# Side-chain swaps in a minibinder for peptidylprolyl isomerase

The target is a peptidylprolyl isomerase from Dikarya.

Target sequence: MAGRLVQVARSSLRSTTTPLSYRSFIRTFTSSSPRMGVEVKNIADGDGKNFPKKGGTVTMHYVGTLANGTKFDSSRDRGKPFVTEIGIGRVIKGWDEGVPQLSLGQKAILVCSADYAYGPRGVPGAIPPNATLNFEVELLKIN

Starting minibinder: MKLSELSGEQRRRFEEIARRFEEAVEEYFADPLAMILGIYVTAFEENGLSFEETIEGLEENLEWFLEENQ

Computed backbone of the complex, before any changes:
């Protein structure tokens, strides 16, 4: 049976009850839900008017870092912007959902949970399993 | 170690796997493979991954992708 997260909700238990058994106390549940998805942290405003559309082409620079600050990728180091169609599954989910929130010229950090990046597999030798990734992105061109 | 410092044989091997990545990206519109190539180049050049580990990682990811998209 796959793991089932059970919220421990004992707020209505009356204090007059018998002491709960040791087994009741050790029933495994407590999960802080990990932060899921992508957070957009603005660095510099774009034009506030032109946003990528689903399936549209974007041209962008990015620098990707692990939570400890280690750089794992950089279009700037290669001297060539990255070009892709956005919102249609050609890039990690954090970009597909985060980049459309940027307007033309905007610079931001996309904080992508592992589920929105490379997940439990990671990229062996380069990105560890379950890694949250930070991408400093700059949206250079739409279409 | 930098890609500019590869021996002739290492350069040929790297250029061949990079060519295969570029072909797969174009044939399948699989921009995630282009990112994987960049990630391994950074790991090799900046984060201590050996050349052989880099080639192996690239080959495994390409093979995994091609099997998933046949």

Every structure and every change in binding described here is a computational prediction, not an experimental observation.

## The face of helix 2 and nearby positions

The starting design is our first template, and the first step makes two swaps in it, p.Met35Ile and p.Asn61Trp. Met35, in the binder's helix 2, rests against target Phe82 and Trp95, while Asn61, in helix 3, hydrogen-bonds to target Arg121. The variant ranks far lower and cannot be placed reliably on the target. Branched isoleucine may fit the aromatic rings less well than flexible methionine, but the bulky tryptophan could equally be responsible.

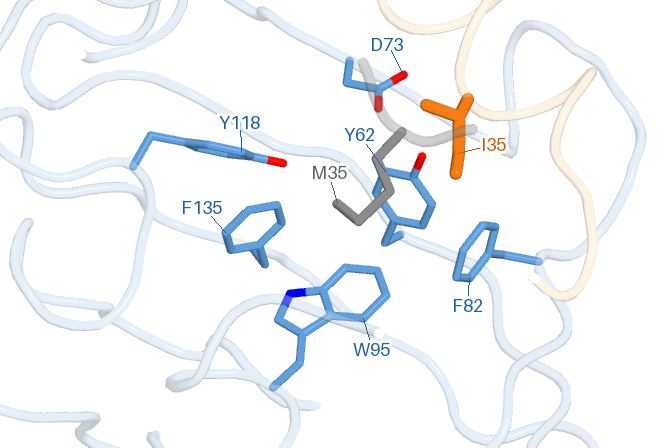
The p.Met35Ile swap overlaid on the template's pose, with the old side chain gray, the new one orange and target residues, including Phe82 and Trp95, blue. The close-ups each come from a single predicted structure, whose polar contacts are dashed; the text counts only contacts that most of the models share.

Next come p.Phe29Leu, in a loop where phenylalanine lies against target Arg90, and p.Ala43Tyr, where alanine meets target Ala126. The modelled interaction gets much weaker, and no dependable arrangement of the complex emerges. Tyrosine may be too large for alanine's place, though its effect cannot be separated from the loss of the Phe29 ring.

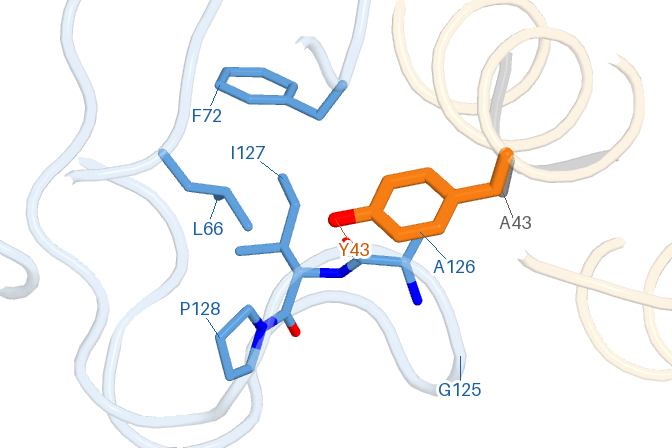
The p.Ala43Tyr swap overlaid on the template's pose, near target Gly125, Ala126 and Ile127.

The pair p.Ala43Ser and p.Asn61Phe revisits the contact with target Ala126 and the hydrogen bond to target Arg121. This design ranks lower. The binder shifts, leaving Ser43 just grazing target Gly125 and Ala126, while Phe61 leans on Arg121. Looser packing or the missing hydrogen bond may outweigh a new salt bridge between binder Asp31 and target Arg90.

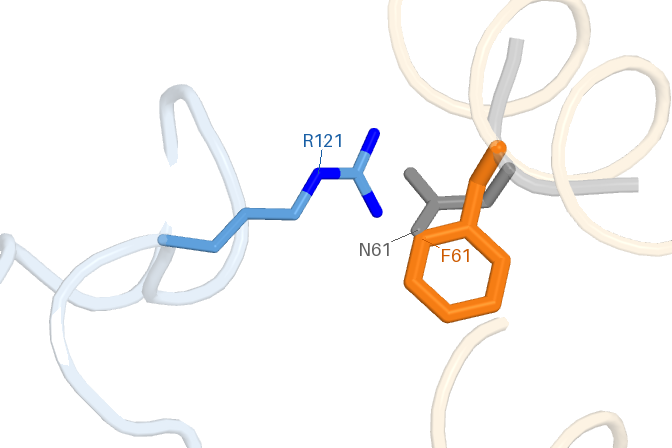
The p.Asn61Phe swap beside target Arg121.

A single swap, p.Ile39Leu, changes a residue nestled among target Phe72, Asp73, Tyr118, Val123 and Ile127. It ranks far lower, with no trustworthy pose. Leucine and isoleucine are equal in size and both hydrophobic, but they branch at different carbons, so this largely nonpolar pocket seems to select for shape.

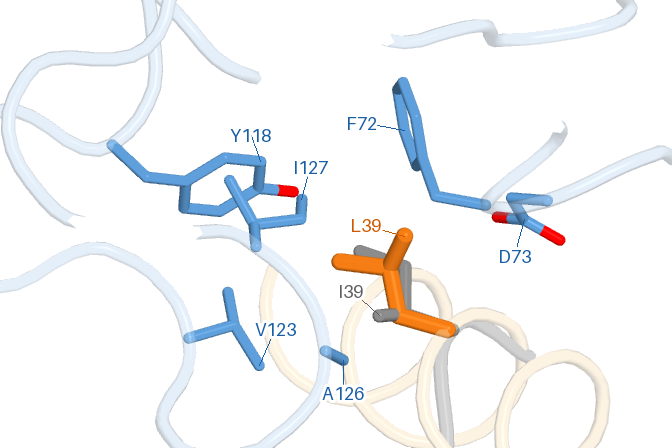
The p.Ile39Leu swap overlaid on the template's pose, among target Phe72, Tyr118, Val123 and Ile127.

## The charged stretch from target Lys71 to Arg78

Binder Glu46 forms a salt bridge with target Lys71 but also sits near the like charge of target Asp77. With p.Glu46Gln, the modelled interaction is essentially unchanged. The neutral amide hydrogen-bonds to both residues, while a shift in pose costs binder Pro32 its packing with target Arg90 and binder Met35 its packing with target Phe82. Gains and losses may simply cancel, and the template keeps Glu46.

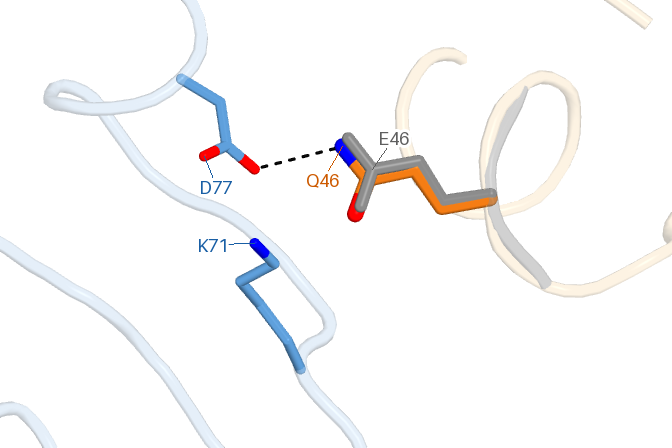
The p.Glu46Gln swap with target Lys71 and Asp77.

The swap p.Gly38Ser adds a side chain where glycine only brushes target Phe72, Asp73 and Arg78. The design ranks higher and becomes the template. Ser38 hydrogen-bonds to Asp73, suggesting that a small hydroxyl can reach the carboxylate without crowding its neighbors. Replacing a flexible glycine may also steady helix 2.

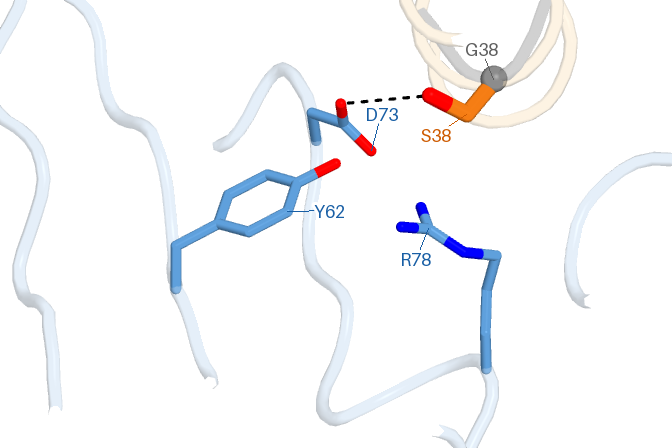
The p.Gly38Ser swap near target Tyr62, Asp73 and Arg78.

On this template, p.Ser4Met alters a loop residue with no lasting target contact, and p.Ser38Pro replaces the serine bonded to target Asp73. The modelled interaction weakens. Met4 finds no steady partner either, and Pro38 presses against target Asp73 and Arg78 without the hydrogen bond. Proline, which also tends to disrupt helices, is the likelier cause, although the pairing leaves that unproven.

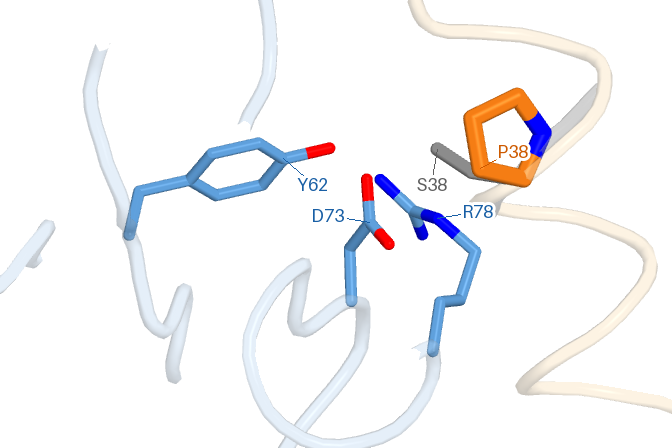
The p.Ser38Pro swap beside target Tyr62, Asp73 and Arg78.

## Helix 3 and the ends of helix 2

In the current template, binder Asn61 makes only glancing contact with target Pro124. After p.Asn61Met, the design ranks about level, so the swap is not kept. Met61 settles against target Val123 and Pro124, but the binder moves and its Glu46 parts from both target Lys71 and Asp77. Extra hydrophobic contact in one place may be offset by the lost salt bridge in another.

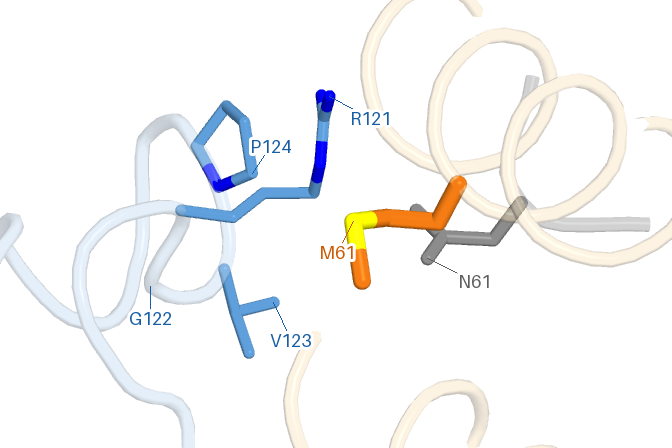
The p.Asn61Met swap along the target loop from Arg121 to Pro124.

The next step combines p.Pro32Met, where proline skims target Arg90, with p.Glu46Asp, where glutamate pairs with target Lys71 close to Asp77. The modelled interaction gets much stronger, and both swaps join Ser38 in the template.

In the shifted pose, Met32 lies against target Val91 and Ile92, and the backbones of binder Asp31 and Met32 both hydrogen-bond to the backbone of Arg90. Proline lacks the backbone NH needed to donate such a bond, so methionine plausibly supplies both a donor and hydrophobic reach. Asp46 loses the salt bridge and stays near Asp77. The contacts therefore point to position 32, though this step does not isolate it.

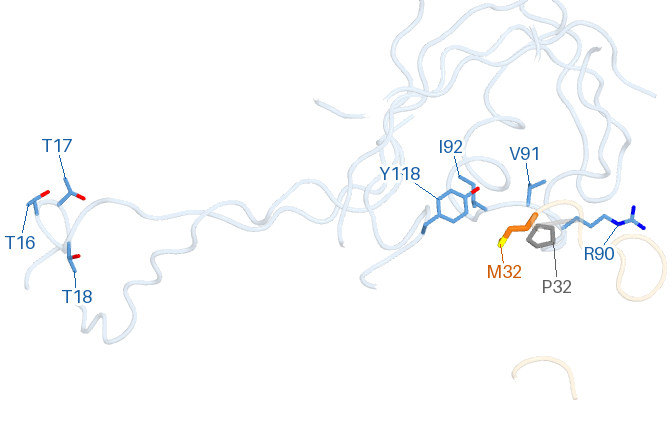
The p.Pro32Met swap with target Arg90, Val91, Ile92 and Tyr118.

Back on helix 3, p.Glu68Trp replaces a glutamate that forms a salt bridge with target Arg121. The result ranks lower. Trp68 makes no lasting target contact, and as the pose shifts, binder Trp64 leaves target Pro124, although binder Asn61 regains its hydrogen bond to Arg121. A large ring apparently cannot stand in for the negative charge.

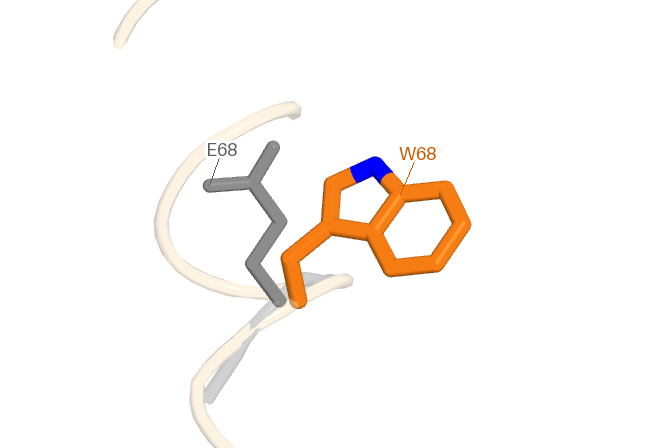
The p.Glu68Trp swap, with no target residue near enough to be drawn.

Two swaps, p.Phe29Lys and p.Met32Pro, then change the ring resting on target Arg90 and the methionine that engages target Arg90, Val91 and Ile92. Together they make the modelled interaction far weaker. Lys29 has no steady partner, and Pro32 hardly reaches Arg90. The repositioned binder also loses its Asp31 backbone bond, its Met35 contact with target Phe82 and its Glu68 salt bridge. Repulsion between lysine and arginine could contribute, as could proline's missing NH.

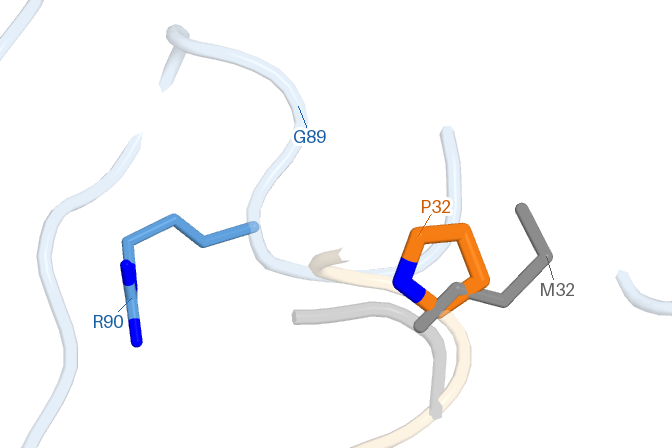
The p.Met32Pro swap near target Gly89 and Arg90.

The following step pairs p.Ile39Glu, at the residue held among target Phe72, Asp73, Tyr118 and Ile127, with p.Glu68Lys, at the salt bridge to target Arg121. The variant ranks far below the template, and its position on the target is uncertain. Either swap could explain this: one would bury an acid in a mostly nonpolar pocket beside Asp73, and the other would bring two positive charges together.

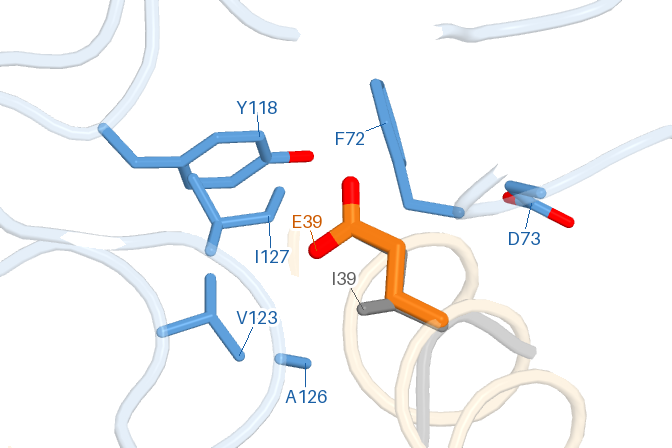
The p.Ile39Glu swap overlaid on the template's pose, among target Phe72, Asp73, Tyr118 and Ile127.

Binder Trp64 lies across target Arg121 and Pro124. Making the swap p.Trp64Arg leaves the ranking much as it was, and the template keeps tryptophan. Arg64 still rests against Arg121 despite their shared charge. Arginines can stack their flat ends together, which may explain the tolerance, and the tryptophan ring itself does not appear essential.

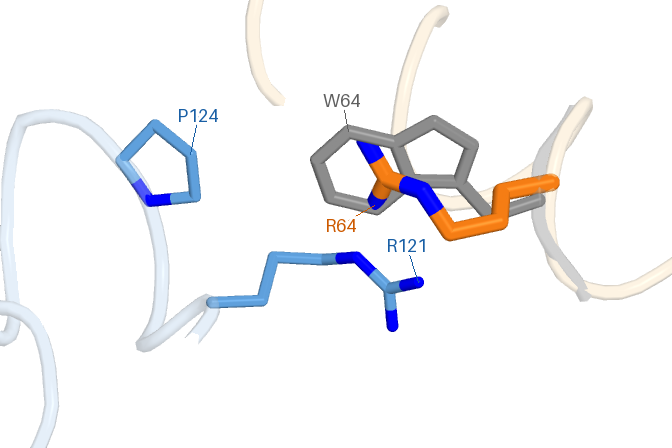
The p.Trp64Arg swap with target Arg121 and Pro124.

## Around target Arg90 and Asp73

The swaps p.Met32Pro and p.Ser38Gly restore two starting residues, replacing the methionine on the target's Arg90 loop and the serine bonded to target Asp73. The modelled interaction becomes much weaker. Pro32 now sits against target Tyr118, Gly38 has only faint contacts, and binder Asp31 loses both its backbone bond and its salt bridge to Arg90. This variant is just the starting design plus Asp46, so Asp46 alone cannot account for the template's gains.

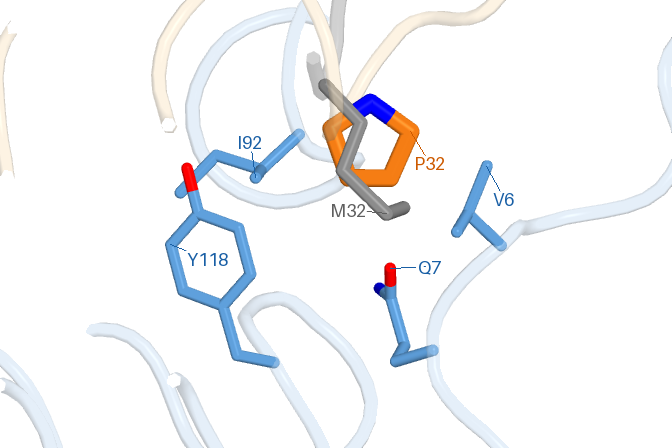
The p.Met32Pro swap with target residues including Ile92 and Tyr118.

Binder Asp31 hydrogen-bonds to target Thr84 and holds target Arg90 through packing, a salt bridge and a backbone bond. With p.Asp31Gln, the design ranks far lower. Gln31 touches target Phe82, Thr84 and Arg90 but makes none of those polar links, and the shifted binder also gives up its Trp64 contact with target Pro124 and its Glu68 salt bridge. Aspartate's charge and short reach probably help align the two backbones.

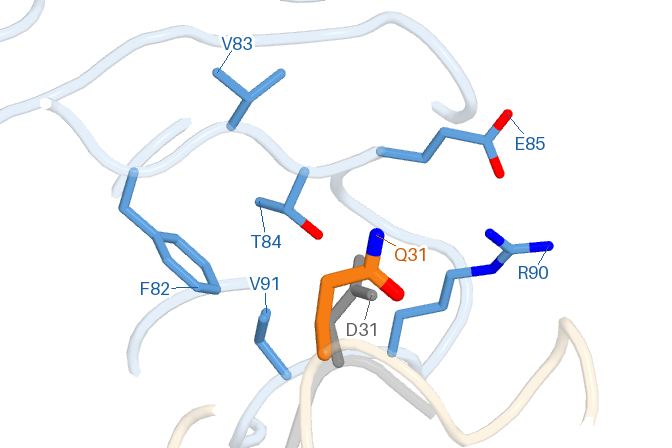
The p.Asp31Gln swap near target Phe82, Thr84 and Arg90.

The swap p.Phe29Asp puts an acid where the binder's ring lies along target Arg90. The modelled interaction gets weaker. Asp29 keeps the contact and even adds a salt bridge, but the pose changes: binder Asn47 loses its hydrogen bond to the backbone of target Lys71, and binder Trp64 lifts off target Pro124. Phenylalanine may seat the whole binder in a way that a local charge pair does not.

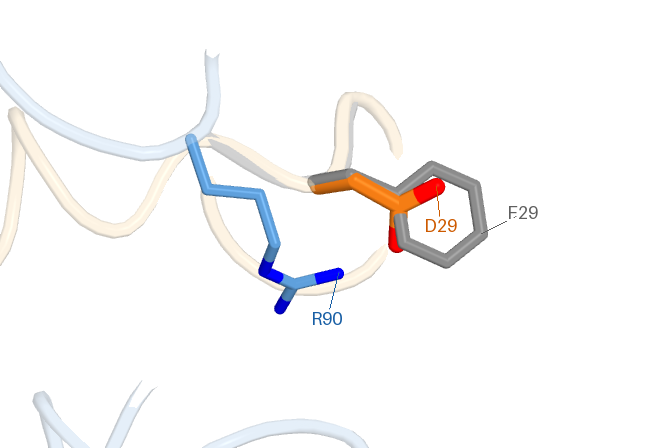
The p.Phe29Asp swap beside target Arg90.

## The central pocket and target Arg121

The neighboring swaps p.Ser38His and p.Ile39Gln change the serine bonded to target Asp73 and the isoleucine enclosed by target Phe72, Asp73, Tyr118 and Ile127. This pair ranks far lower and yields no reliable picture of the complex. Histidine may be too bulky, and glutamine too polar for the pocket. Neither is tested alone, but the result fits the sensitivity seen with leucine at position 39.

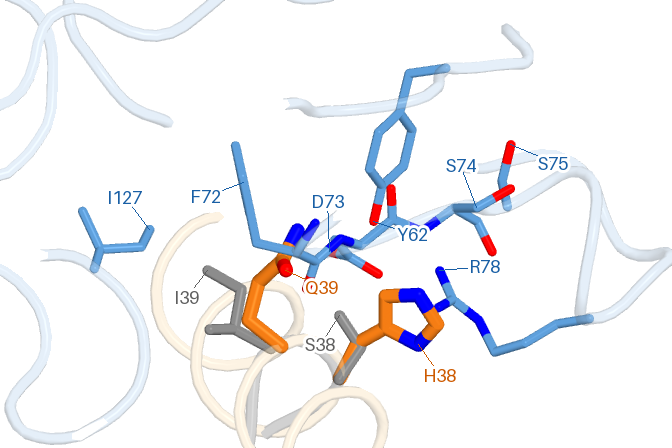
The p.Ser38His and p.Ile39Gln swaps overlaid on the template's pose, near target Phe72, Asp73, Arg78 and Ile127.

With p.Glu68Met, a neutral side chain of similar length replaces the binder's salt-bridge partner for target Arg121. The modelled interaction is much weaker. Met68 has no steady contact, the pose shifts, and binder Trp64 again leaves target Pro124. As with tryptophan, the lost charge is the likely cause, though the contacts do not clearly explain why methionine costs more.

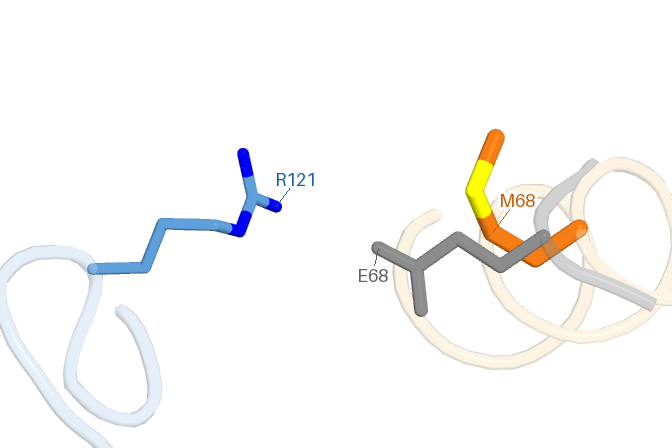
The p.Glu68Met swap with target Arg121.

## What this target wants from a binder

The best design carries p.Pro32Met, p.Gly38Ser and p.Glu46Asp. It ranks far higher than the start, and its interface is predicted with confidence.

Final sequence: MKLSELSGEQRRRFEEIARRFEEAVEEYFADMLAMILSIYVTAFEDNGLSFEETIEGLEENLEWFLEENQ

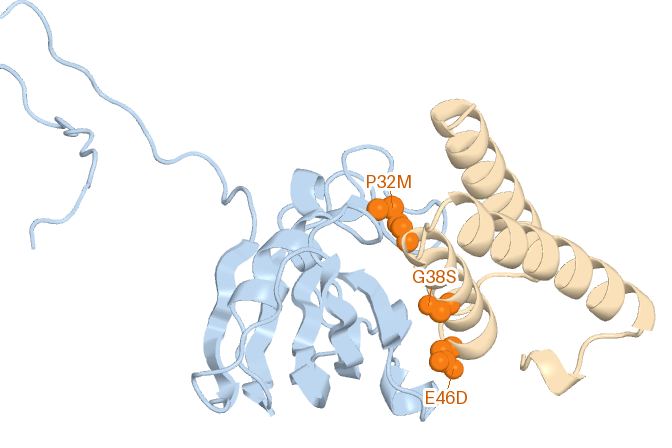
The whole final complex, with the target pale blue, the binder pale orange and the side chains that differ from the start as orange spheres.

The predictions favor a helix that presents well-fitted hydrophobic side chains to the target's aromatic pocket. Binder Ile39 is central, against target Phe72, Tyr118 and Ile127, and even leucine is a poor substitute. Binder Met35 covers target Phe82 and Trp95, and a small serine at 38 reaches target Asp73. Met35 and Ala43 look worth keeping, though each is changed only alongside another swap. Binder Ile36, Tyr40, Thr42, Asn47 and Leu49 also make contacts but are never varied.

At the target's Arg90 loop, the favored binder has phenylalanine at 29, aspartate at 31 and, by inference from paired swaps, a residue such as methionine at 32 that offers a backbone NH and a hydrophobic side chain. On helix 3, it has a negative charge at 68 to meet target Arg121. There is some freedom elsewhere, since Gln46, Met61 and Arg64 each leave the ranking about unchanged.

The predictions argue against proline at 32 or 38, polar residues at 39, and removing the acids at 31 and 68. They also favor judging each swap across the whole interface, because a new local contact can come with a shift that breaks others.